# Editing a nanobody against a Massilia DUF6916 protein

The target is a DUF6916 domain-containing protein from an unclassified Massilia.

Target sequence: MSILISAFTLAGFSAHLGSAFTLNGSDGLALTLAEAESLPGQAPGASSFSLIFRGPAHALLEQATHTLAHPAMGLLSLFLVPVGREADGVHYQAIFN

Starting nanobody, numbered sequentially along the chain: QVQLQESGGGLVQAGGSLRLSCAASGRALSNYDVGWFRQAPGKEREFVATIIKSDGSTYYTDSVKGRFTISRDNAKNTVYLQMNSLKPDDTAVYYCAAIDGPYAFLDNPDSYDYWGQGTQVTVSS

The predicted pose of the binder on its target:
Amino acid sequence: MSILISAFTLAGFSAHLGSAFTLNGSDGLALTLAEAESLPGQAPGASSFSLIFRGPAHALLEQATHTLAHPAMGLLSLFLVPVGREADGVHYQAIFN
Amino acid sequence: QVQLQESGGGLVQAGGSLRLSCAASGRALSNYDVGWFRQAPGKEREFVATIIKSDGSTYYTDSVKGRFTISRDNAKNTVYLQMNSLKPDDTAVYYCAAIDGPYAFLDNPDSYDYWGQGTQVTVSS
């Protein structure tokens, strides 16, 4: 029996709030999953949600698709948009429709 | 839209090497994240390795790290899997797969849209 995550879901990410997602690169840059919230869908029964990741203040990731590793969720390809830069961290949003 | 064909499988003794090829037609493989998966009899298809379209980064399942190398030759529109120090547990049908979407679980076969037909690798003791 295989337990594979086959779709990006709000429940799946919510189970990992506060945990670190690591980018490949120098020093193993980590993003913390800070928020996972539902959004109004465009179609009946559709589920839209957003994630907020927080990364270190000293590094600003480009708006792009990034590969993240997580011990429970595996290898993820996510489009991240920087949405705020503050003294204690940079916030990135991924939106799922 | 992209069509994939694996080759290079065969019978090899434990400790030996093989190089698998995944040749593409229809579209350039540089537009895709490309993965290798394998399926042994009675088991689920499992992740082996992936190469990322955006920066060429590579990722491997733990059991093959240090022994297998994925690479891409854009001029030949081909992705390779160099398999060294082969073990009987590496016996499986090997599949290459591709995806161009921005959101994917790169180690999950269900994320991949395009698949080859597979090539058998058999490692004897």

All structures and binding outcomes here are computed predictions, and none has been tested by experiment.

## The middle of CDR3

Q: What happens when the nanobody's CDR3 loop takes Tyr103→Ile and Leu106→Trp?

A: The variant is predicted to bind much more weakly than the starting design. Tyr103 originally rests against target Phe8, Leu78, Phe79 and Phe96 and hydrogen-bonds to the backbone of Phe79 and Ile95. Leu106 lies on target Leu75 and Ser77, pairing its backbone with Leu75. Isoleucine has no side-chain hydrogen-bonding group and tryptophan adds bulk, but the variant has no reliable pose to show which matters.

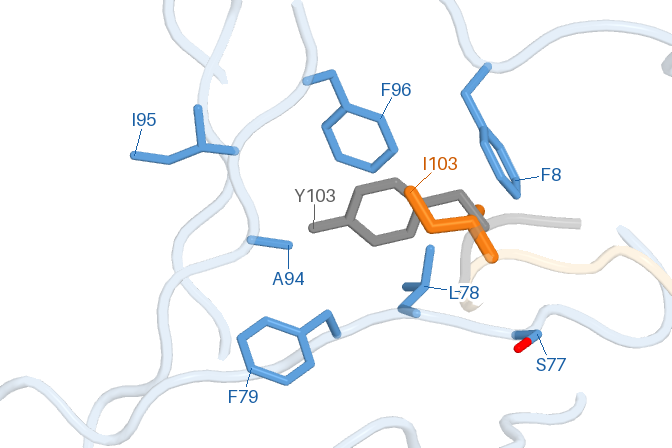
Tyr103→Ile, overlaid on the earlier pose near target Phe8, Phe79 and Phe96, with the old side chain gray, the new one orange and target residues blue. These views use one predicted model apiece and draw its polar contacts as dashes; only those that persist from model to model count as bonds in the text.

Q: How does Leu106→Phe do alone?

A: Predicted binding is again much weaker, and the model cannot place the nanobody with confidence. This single edit suggests that a rigid ring fits poorly where leucine lies across target Leu75 and Ser77.

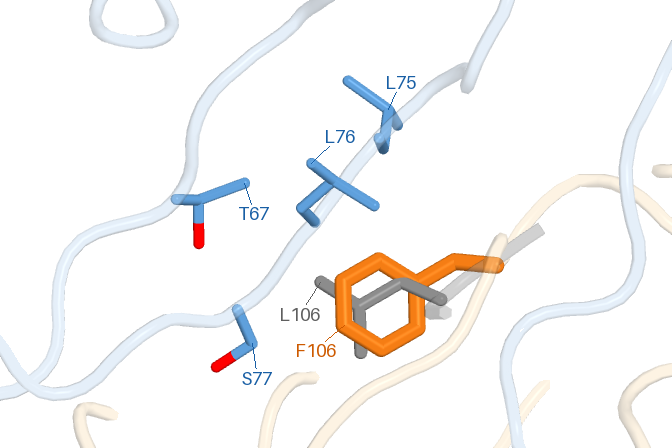
Leu106→Phe beside target Leu75 and Ser77.

Q: What about Ala104→Leu with Phe105→Gln?

A: This pair is predicted to bind more weakly. Ala104 pairs its backbone with target Ser77, while Phe105 covers target Ile5, Ser6, Phe8, Met73 and Leu76. The edits enlarge one side chain and make the other polar, and the uncertain pose leaves their effects unresolved.

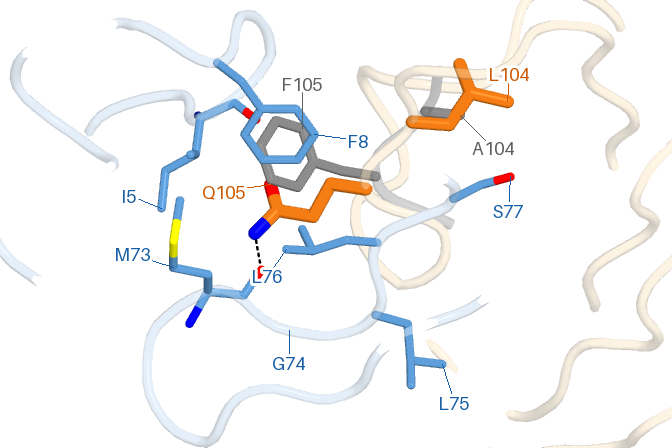
Ala104→Leu and Phe105→Gln near target Phe8, Met73 and Ser77.

Q: And Tyr103→Phe with Phe105→Val?

A: The prediction is for much weaker binding. Position 103 gives up the hydroxyl that can hydrogen-bond to the target backbone, and valine has less reach toward target Phe8 and Leu76. Either could matter, but no dependable pose emerges.

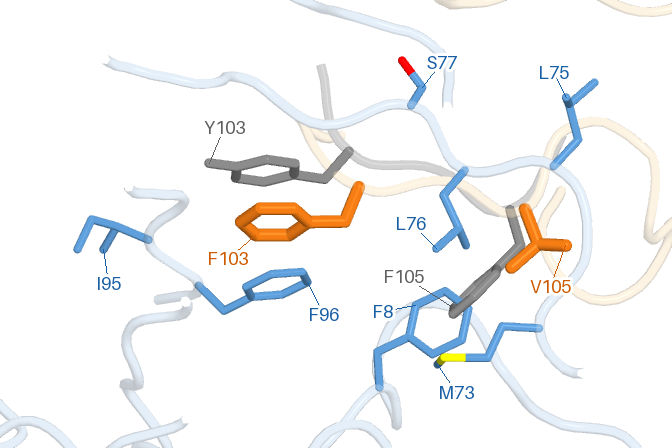
Tyr103→Phe and Phe105→Val near target Phe8, Leu76 and Ile95.

## CDR2 and positions along CDR3

Q: How does Tyr59→Trp fare together with Tyr103→Phe?

A: The variant is expected to bind more weakly. Tyr59, in CDR2, sits against target Asn24, Thr67 and Leu75. A larger ring might crowd that spot, although position 103 also loses its hydroxyl and the new pose is too uncertain to judge.

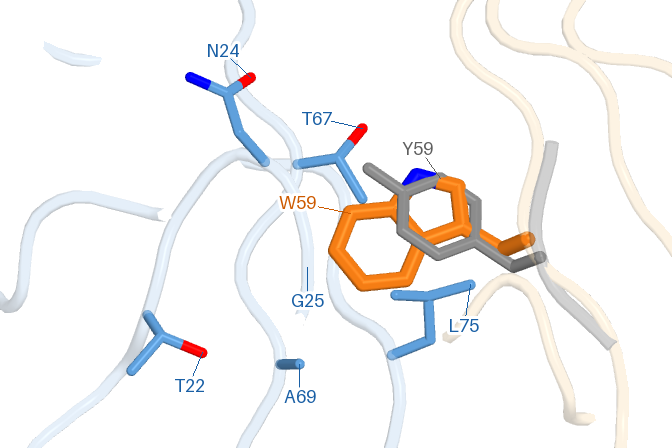
Tyr59→Trp among target Asn24, Thr67 and Leu75.

Q: What does Pro102→Leu do?

A: It is predicted to bind more tightly and becomes the running best. Position 102 makes a backbone hydrogen bond to target Ser77 both before and after, so its contacts do not explain the gain. Releasing proline's constraint on the backbone may let the loop settle better.

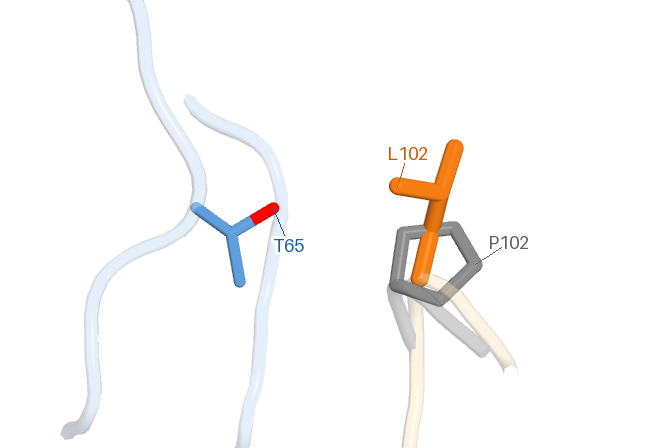
Pro102→Leu with target Thr65.

Q: With Leu102 in place, what comes of Tyr103→Asn and Leu106→Asn?

A: Modelled binding is much weaker than for the running best. Small amides replace both the ring against target Phe8 and Phe96 and the leucine on target Leu75. Losing so much nonpolar surface at once may be costly, though there is no trustworthy pose to check.

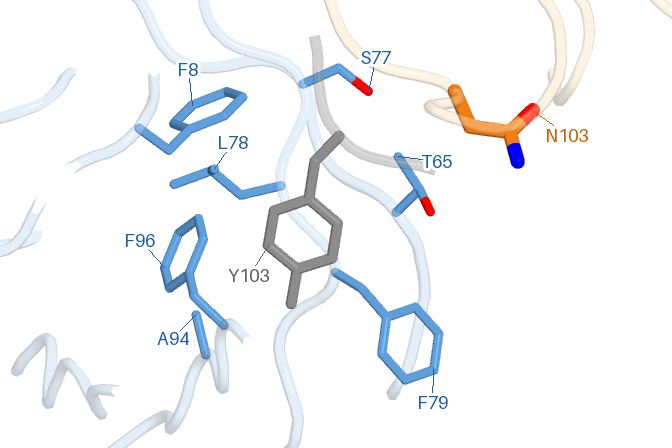
Tyr103→Asn, overlaid on the earlier pose near target Phe8, Phe79 and Phe96.

Q: What if Leu106→Asn accompanies Phe105→Gln?

A: Predicted binding is about unchanged, and the running best stays. Gln105 keeps phenylalanine's contact with target Phe8 and Leu76, gives up Ile5, Ser6 and Ala7, and hydrogen-bonds to the Met73 backbone. Asn106 still pairs with target Leu75 and now hydrogen-bonds to Ser77.

Elsewhere, nanobody Phe47 reaches target Leu75, while hydrogen bonds from Tyr59 to target Asn24 and from Leu102 to target Ser77 disappear. The gains and losses seem to cancel.

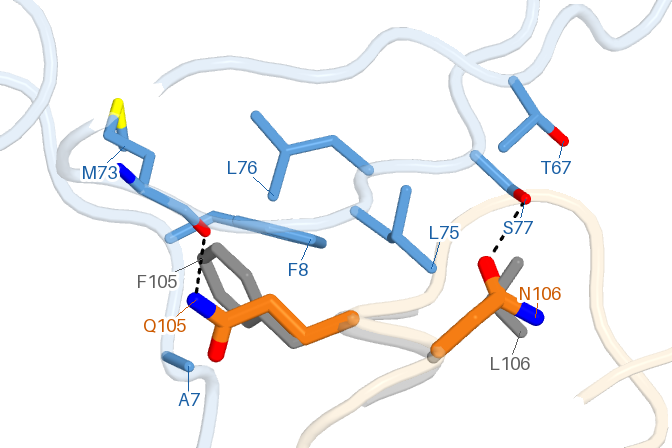
Phe105→Gln and Leu106→Asn near target Met73, Leu75 and Ser77.

Q: What is the effect of Ala104→Thr alone?

A: This variant is predicted to bind more weakly. Alanine's contact with target Ser77 runs through the backbone, which threonine could also supply. No convincing pose results, so the loss in this version of the loop goes unexplained.

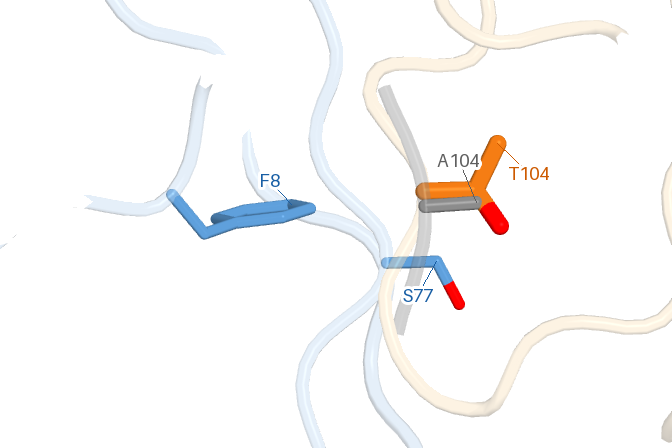
Ala104→Thr beside target Phe8 and Ser77.

Q: How about Leu102→Gln with Leu106→Lys?

A: Binding is expected to be much weaker, and the pose is unreliable. Position 102 had been bonding to target Ser77 through its backbone. Lysine at 106 would bring a charge against nonpolar target Leu75, a plausible cost that cannot be separated from the other edit.

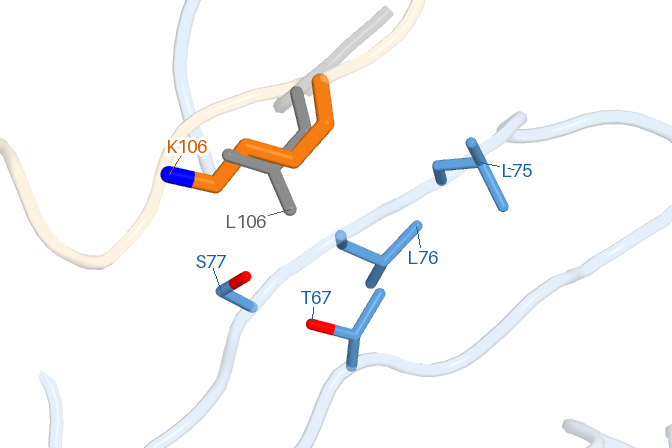
Leu106→Lys near target Thr67, Leu75 and Ser77.

Q: Where do Ser54→Asp and Leu106→Trp lead?

A: They lead to much weaker predicted binding, with no settled pose. Ser54, in CDR2, only grazes target Thr65. The result fits the earlier trouble with rings at 106, although the new charge at 54 may contribute.

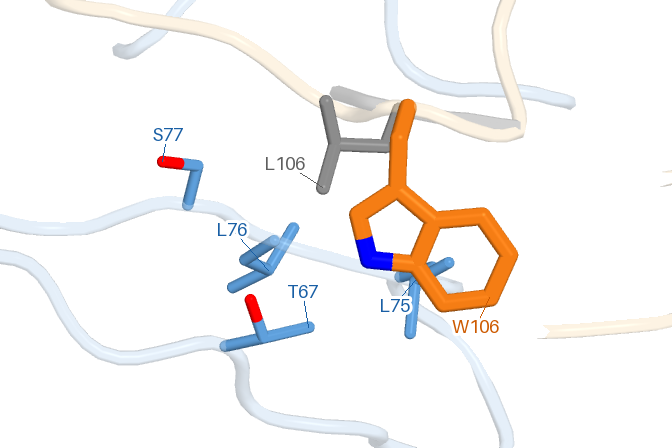
Leu106→Trp, overlaid on the earlier pose near target Leu75 and Ser77.

## CDR3 along the target strand

Q: What happens when Tyr103→Asn is combined with Phe105→Gln?

A: The variant is predicted to bind much more tightly and becomes the running best. Asn103 preserves tyrosine's hydrogen bonds to the backbone of target Phe79 and Ile95 and still touches Phe8, Leu78 and Phe96. Gln105 stays against target Phe8 and Leu76 while adding hydrogen bonds to the backbone of Ser6 and Met73. Nanobody Leu102 loses its bond to target Ser77 but now leans on Phe79, which position 103 no longer packs against.

The amides appear to satisfy exposed backbone groups while keeping useful packing. Each has already appeared in a variant that brought no gain, so the credit belongs to the pair in this setting, with Leu106 retained.

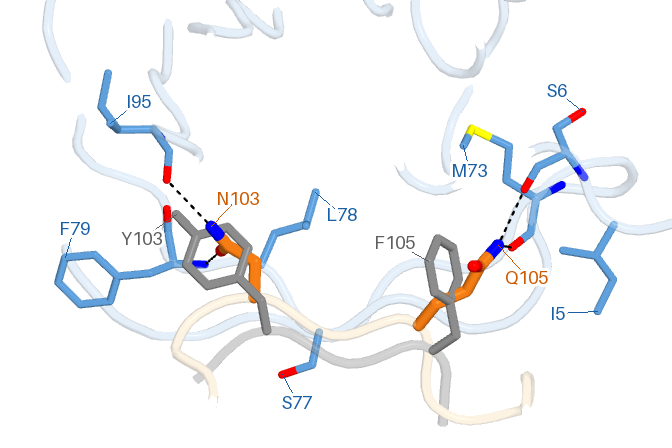
Tyr103→Asn and Phe105→Gln near target Ser6, Met73, Phe79 and Ile95.

Q: From that design, what do Ala104→Thr and Asp107→Thr do?

A: Together they are predicted to bind more tightly, and both carry forward into the running best. Thr104 keeps the backbone pairing with target Ser77. Like aspartate, Thr107 touches target Leu75 and hydrogen-bonds to its backbone, though the contact with Gly74 goes.

Removing a charge beside a nonpolar residue may help. Ala104→Thr was unfavorable earlier, but its neighbors have since changed, so neither edit can be singled out.

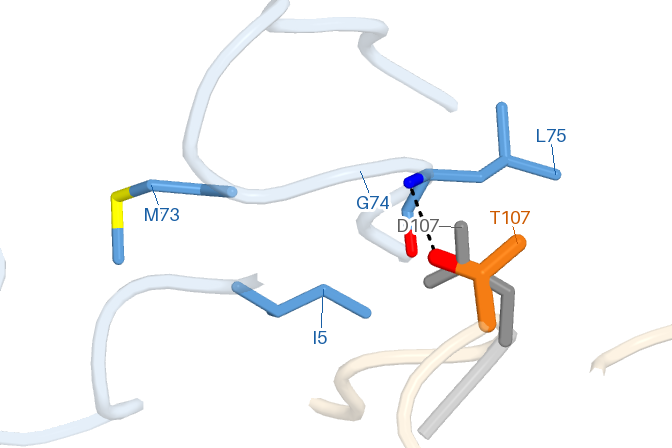
Asp107→Thr near target Gly74 and Leu75.

Q: What about Ala28→Thr with Thr104→Phe?

A: Predicted binding is much weaker. Position 28, in CDR1, makes no lasting target contact either way. Phe104 keeps the backbone pairing and adds packing on target Ser77, and Asn103 gains a backbone bond there too. However, nanobody Ser54, Leu102 and Asn103 lose their packing on target Thr65, Phe79 and Phe8, respectively. The ring may be shifting the loop.

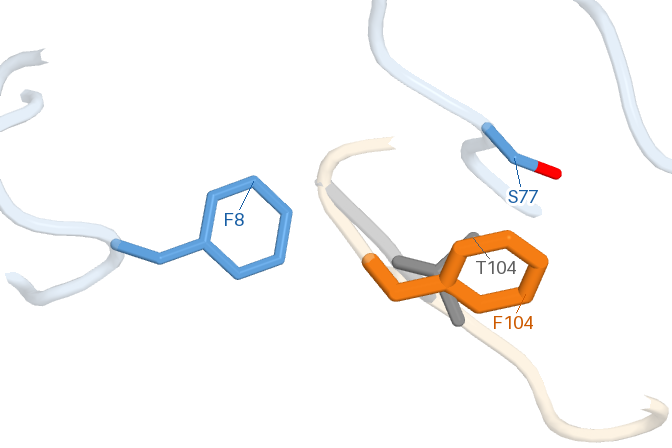
Thr104→Phe beside target Phe8 and Ser77.

Q: How do Leu102→Gln and Thr107→Ile fare?

A: This pair is expected to bind much more weakly. Gln102 still touches target Phe79, but with a more polar side chain. Ile107 touches target Leu75 and reaches Ile5, yet loses the hydrogen bond to the Leu75 backbone. Asn103 gains a backbone bond to target Ser77 but leaves Phe8, and Ser54 leaves target Thr65. The new contacts apparently do not repay the losses.

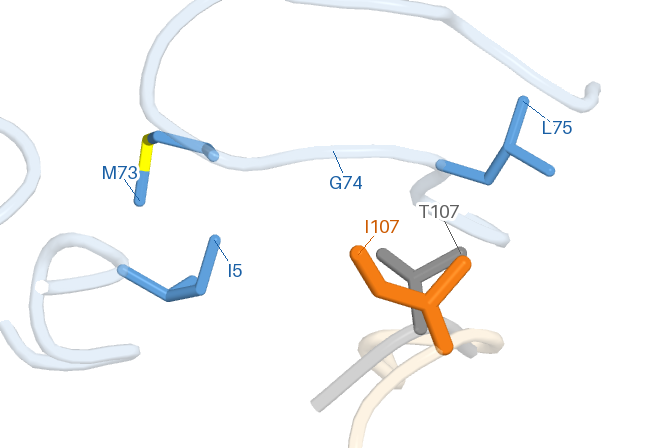
Thr107→Ile near target Ile5 and Leu75.

Q: What follows from Asp33→Asn with the reversal Asn103→Tyr?

A: The model predicts much weaker binding. Position 33, in CDR1, just brushes target Ser77 before and after. Tyr103 keeps the hydrogen bonds to the target backbone and extends its packing to Phe79 and Ile95. Meanwhile Gln105 loses its bond to target Ser6, and Ser54 comes off target Thr65. The larger side chain may displace its neighbors, though the edit at 33 could share responsibility.

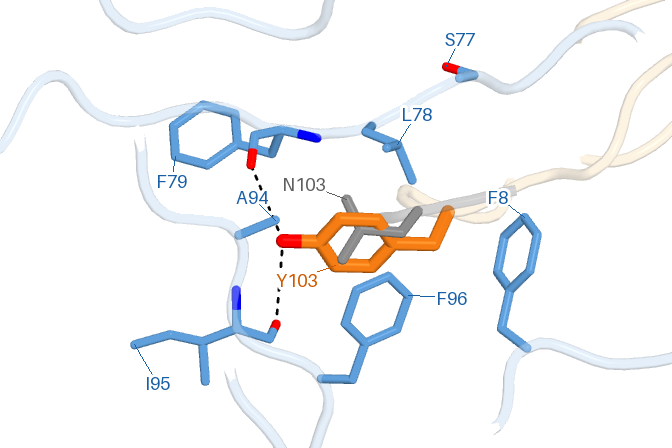
Asn103→Tyr among target Phe8, Phe79, Ile95 and Phe96.

## Side chains facing target Leu75, Thr65 and Ser77

Q: What does Leu106→Ile do?

A: It is predicted to bind more weakly. Isoleucine keeps the backbone pairing with target Leu75 and the packing on Leu75 and Ser77, so the contacts offer no explanation. Branching closer to the backbone may fit less comfortably.

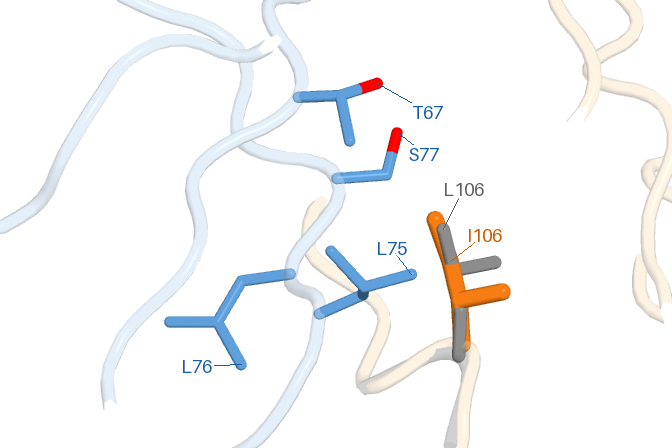
Leu106→Ile beside target Leu75 and Ser77.

Q: And Ser54→Thr in CDR2?

A: Predicted binding stays about level, and the running best keeps serine. Both side chains rest on target Thr65, and the added methyl group seems to make little difference.

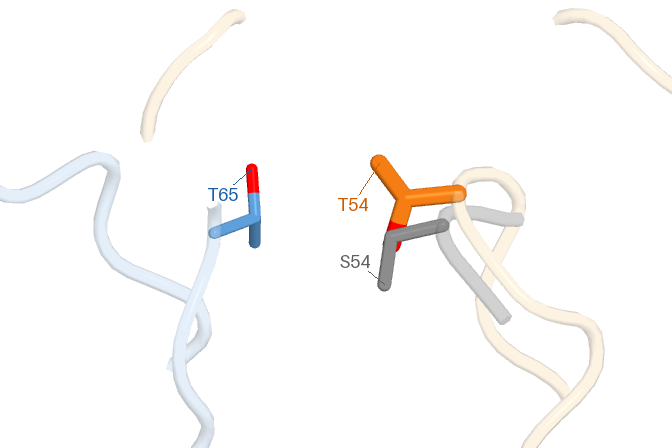
Ser54→Thr beside target Thr65.

Q: What is the effect of Thr104→Tyr?

A: The variant is predicted to bind more weakly. Tyr104 keeps the backbone pairing with target Ser77 and adds packing there. Tyr59 gains a hydrogen bond to target Asn24, and Asn103 a backbone bond to target Ser77. But as with Phe104, Asn103 leaves target Phe8 and Ser54 leaves target Thr65, suggesting that a ring here disturbs the wider fit.

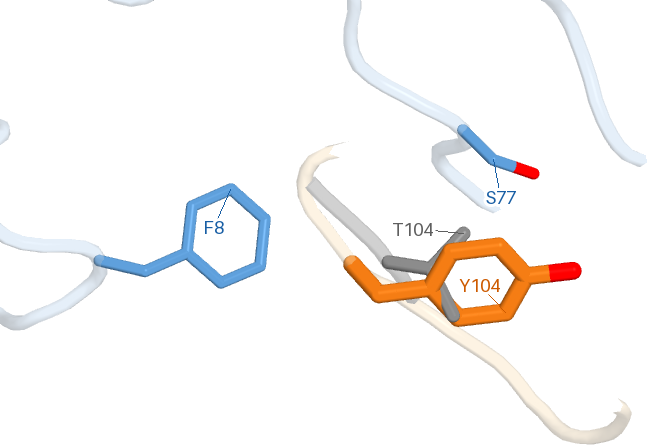
Thr104→Tyr beside target Phe8 and Ser77.

## What this target wants from a binder

The best design overall carries Pro102→Leu, Tyr103→Asn, Ala104→Thr, Phe105→Gln and Asp107→Thr. It has a confidently modelled interface and is predicted to bind much more tightly than the start.

Final sequence: QVQLQESGGGLVQAGGSLRLSCAASGRALSNYDVGWFRQAPGKEREFVATIIKSDGSTYYTDSVKGRFTISRDNAKNTVYLQMNSLKPDDTAVYYCAAIDGLNTQLTNPDSYDYWGQGTQVTVSS

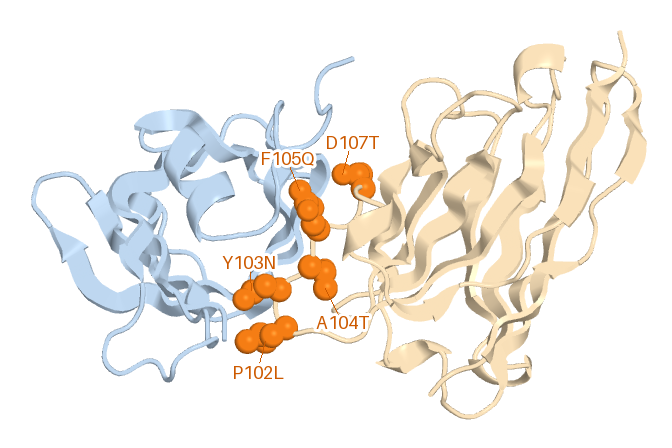
The final complex, with the target pale blue, the nanobody pale orange and side chains that differ from the start as orange spheres.

The predictions favor a CDR3 that runs along the target's strand, with positions 104 and 106 pairing their backbones with target Ser77 and Leu75. Around that core, they favor side chains that both pack and hydrogen-bond to the target backbone: Asn103 to Phe79 and Ile95, Gln105 to Ser6 and Met73, and Thr107 to Leu75. Asn103 and Gln105 are favored as a pair, as are Thr104 and Thr107.

Leucine is preferred at 102, against target Phe79, and at 106, where asparagine is tolerated only alongside Gln105. Supporting contacts come from nanobody Tyr59 on target Asn24, Thr67 and Leu75, from serine or threonine at 54 on target Thr65, and from Asn108 on target Ile5.

The predictions argue against rings at 104 or 106 and isoleucine at 106. Less directly, from paired edits, they also disfavor lysine at 106, glutamine at 102, and side chains at 103 or 107 that cannot hydrogen-bond. Extra bulk can add local contacts and still lower predicted binding, so the fit of the whole loop appears to matter most.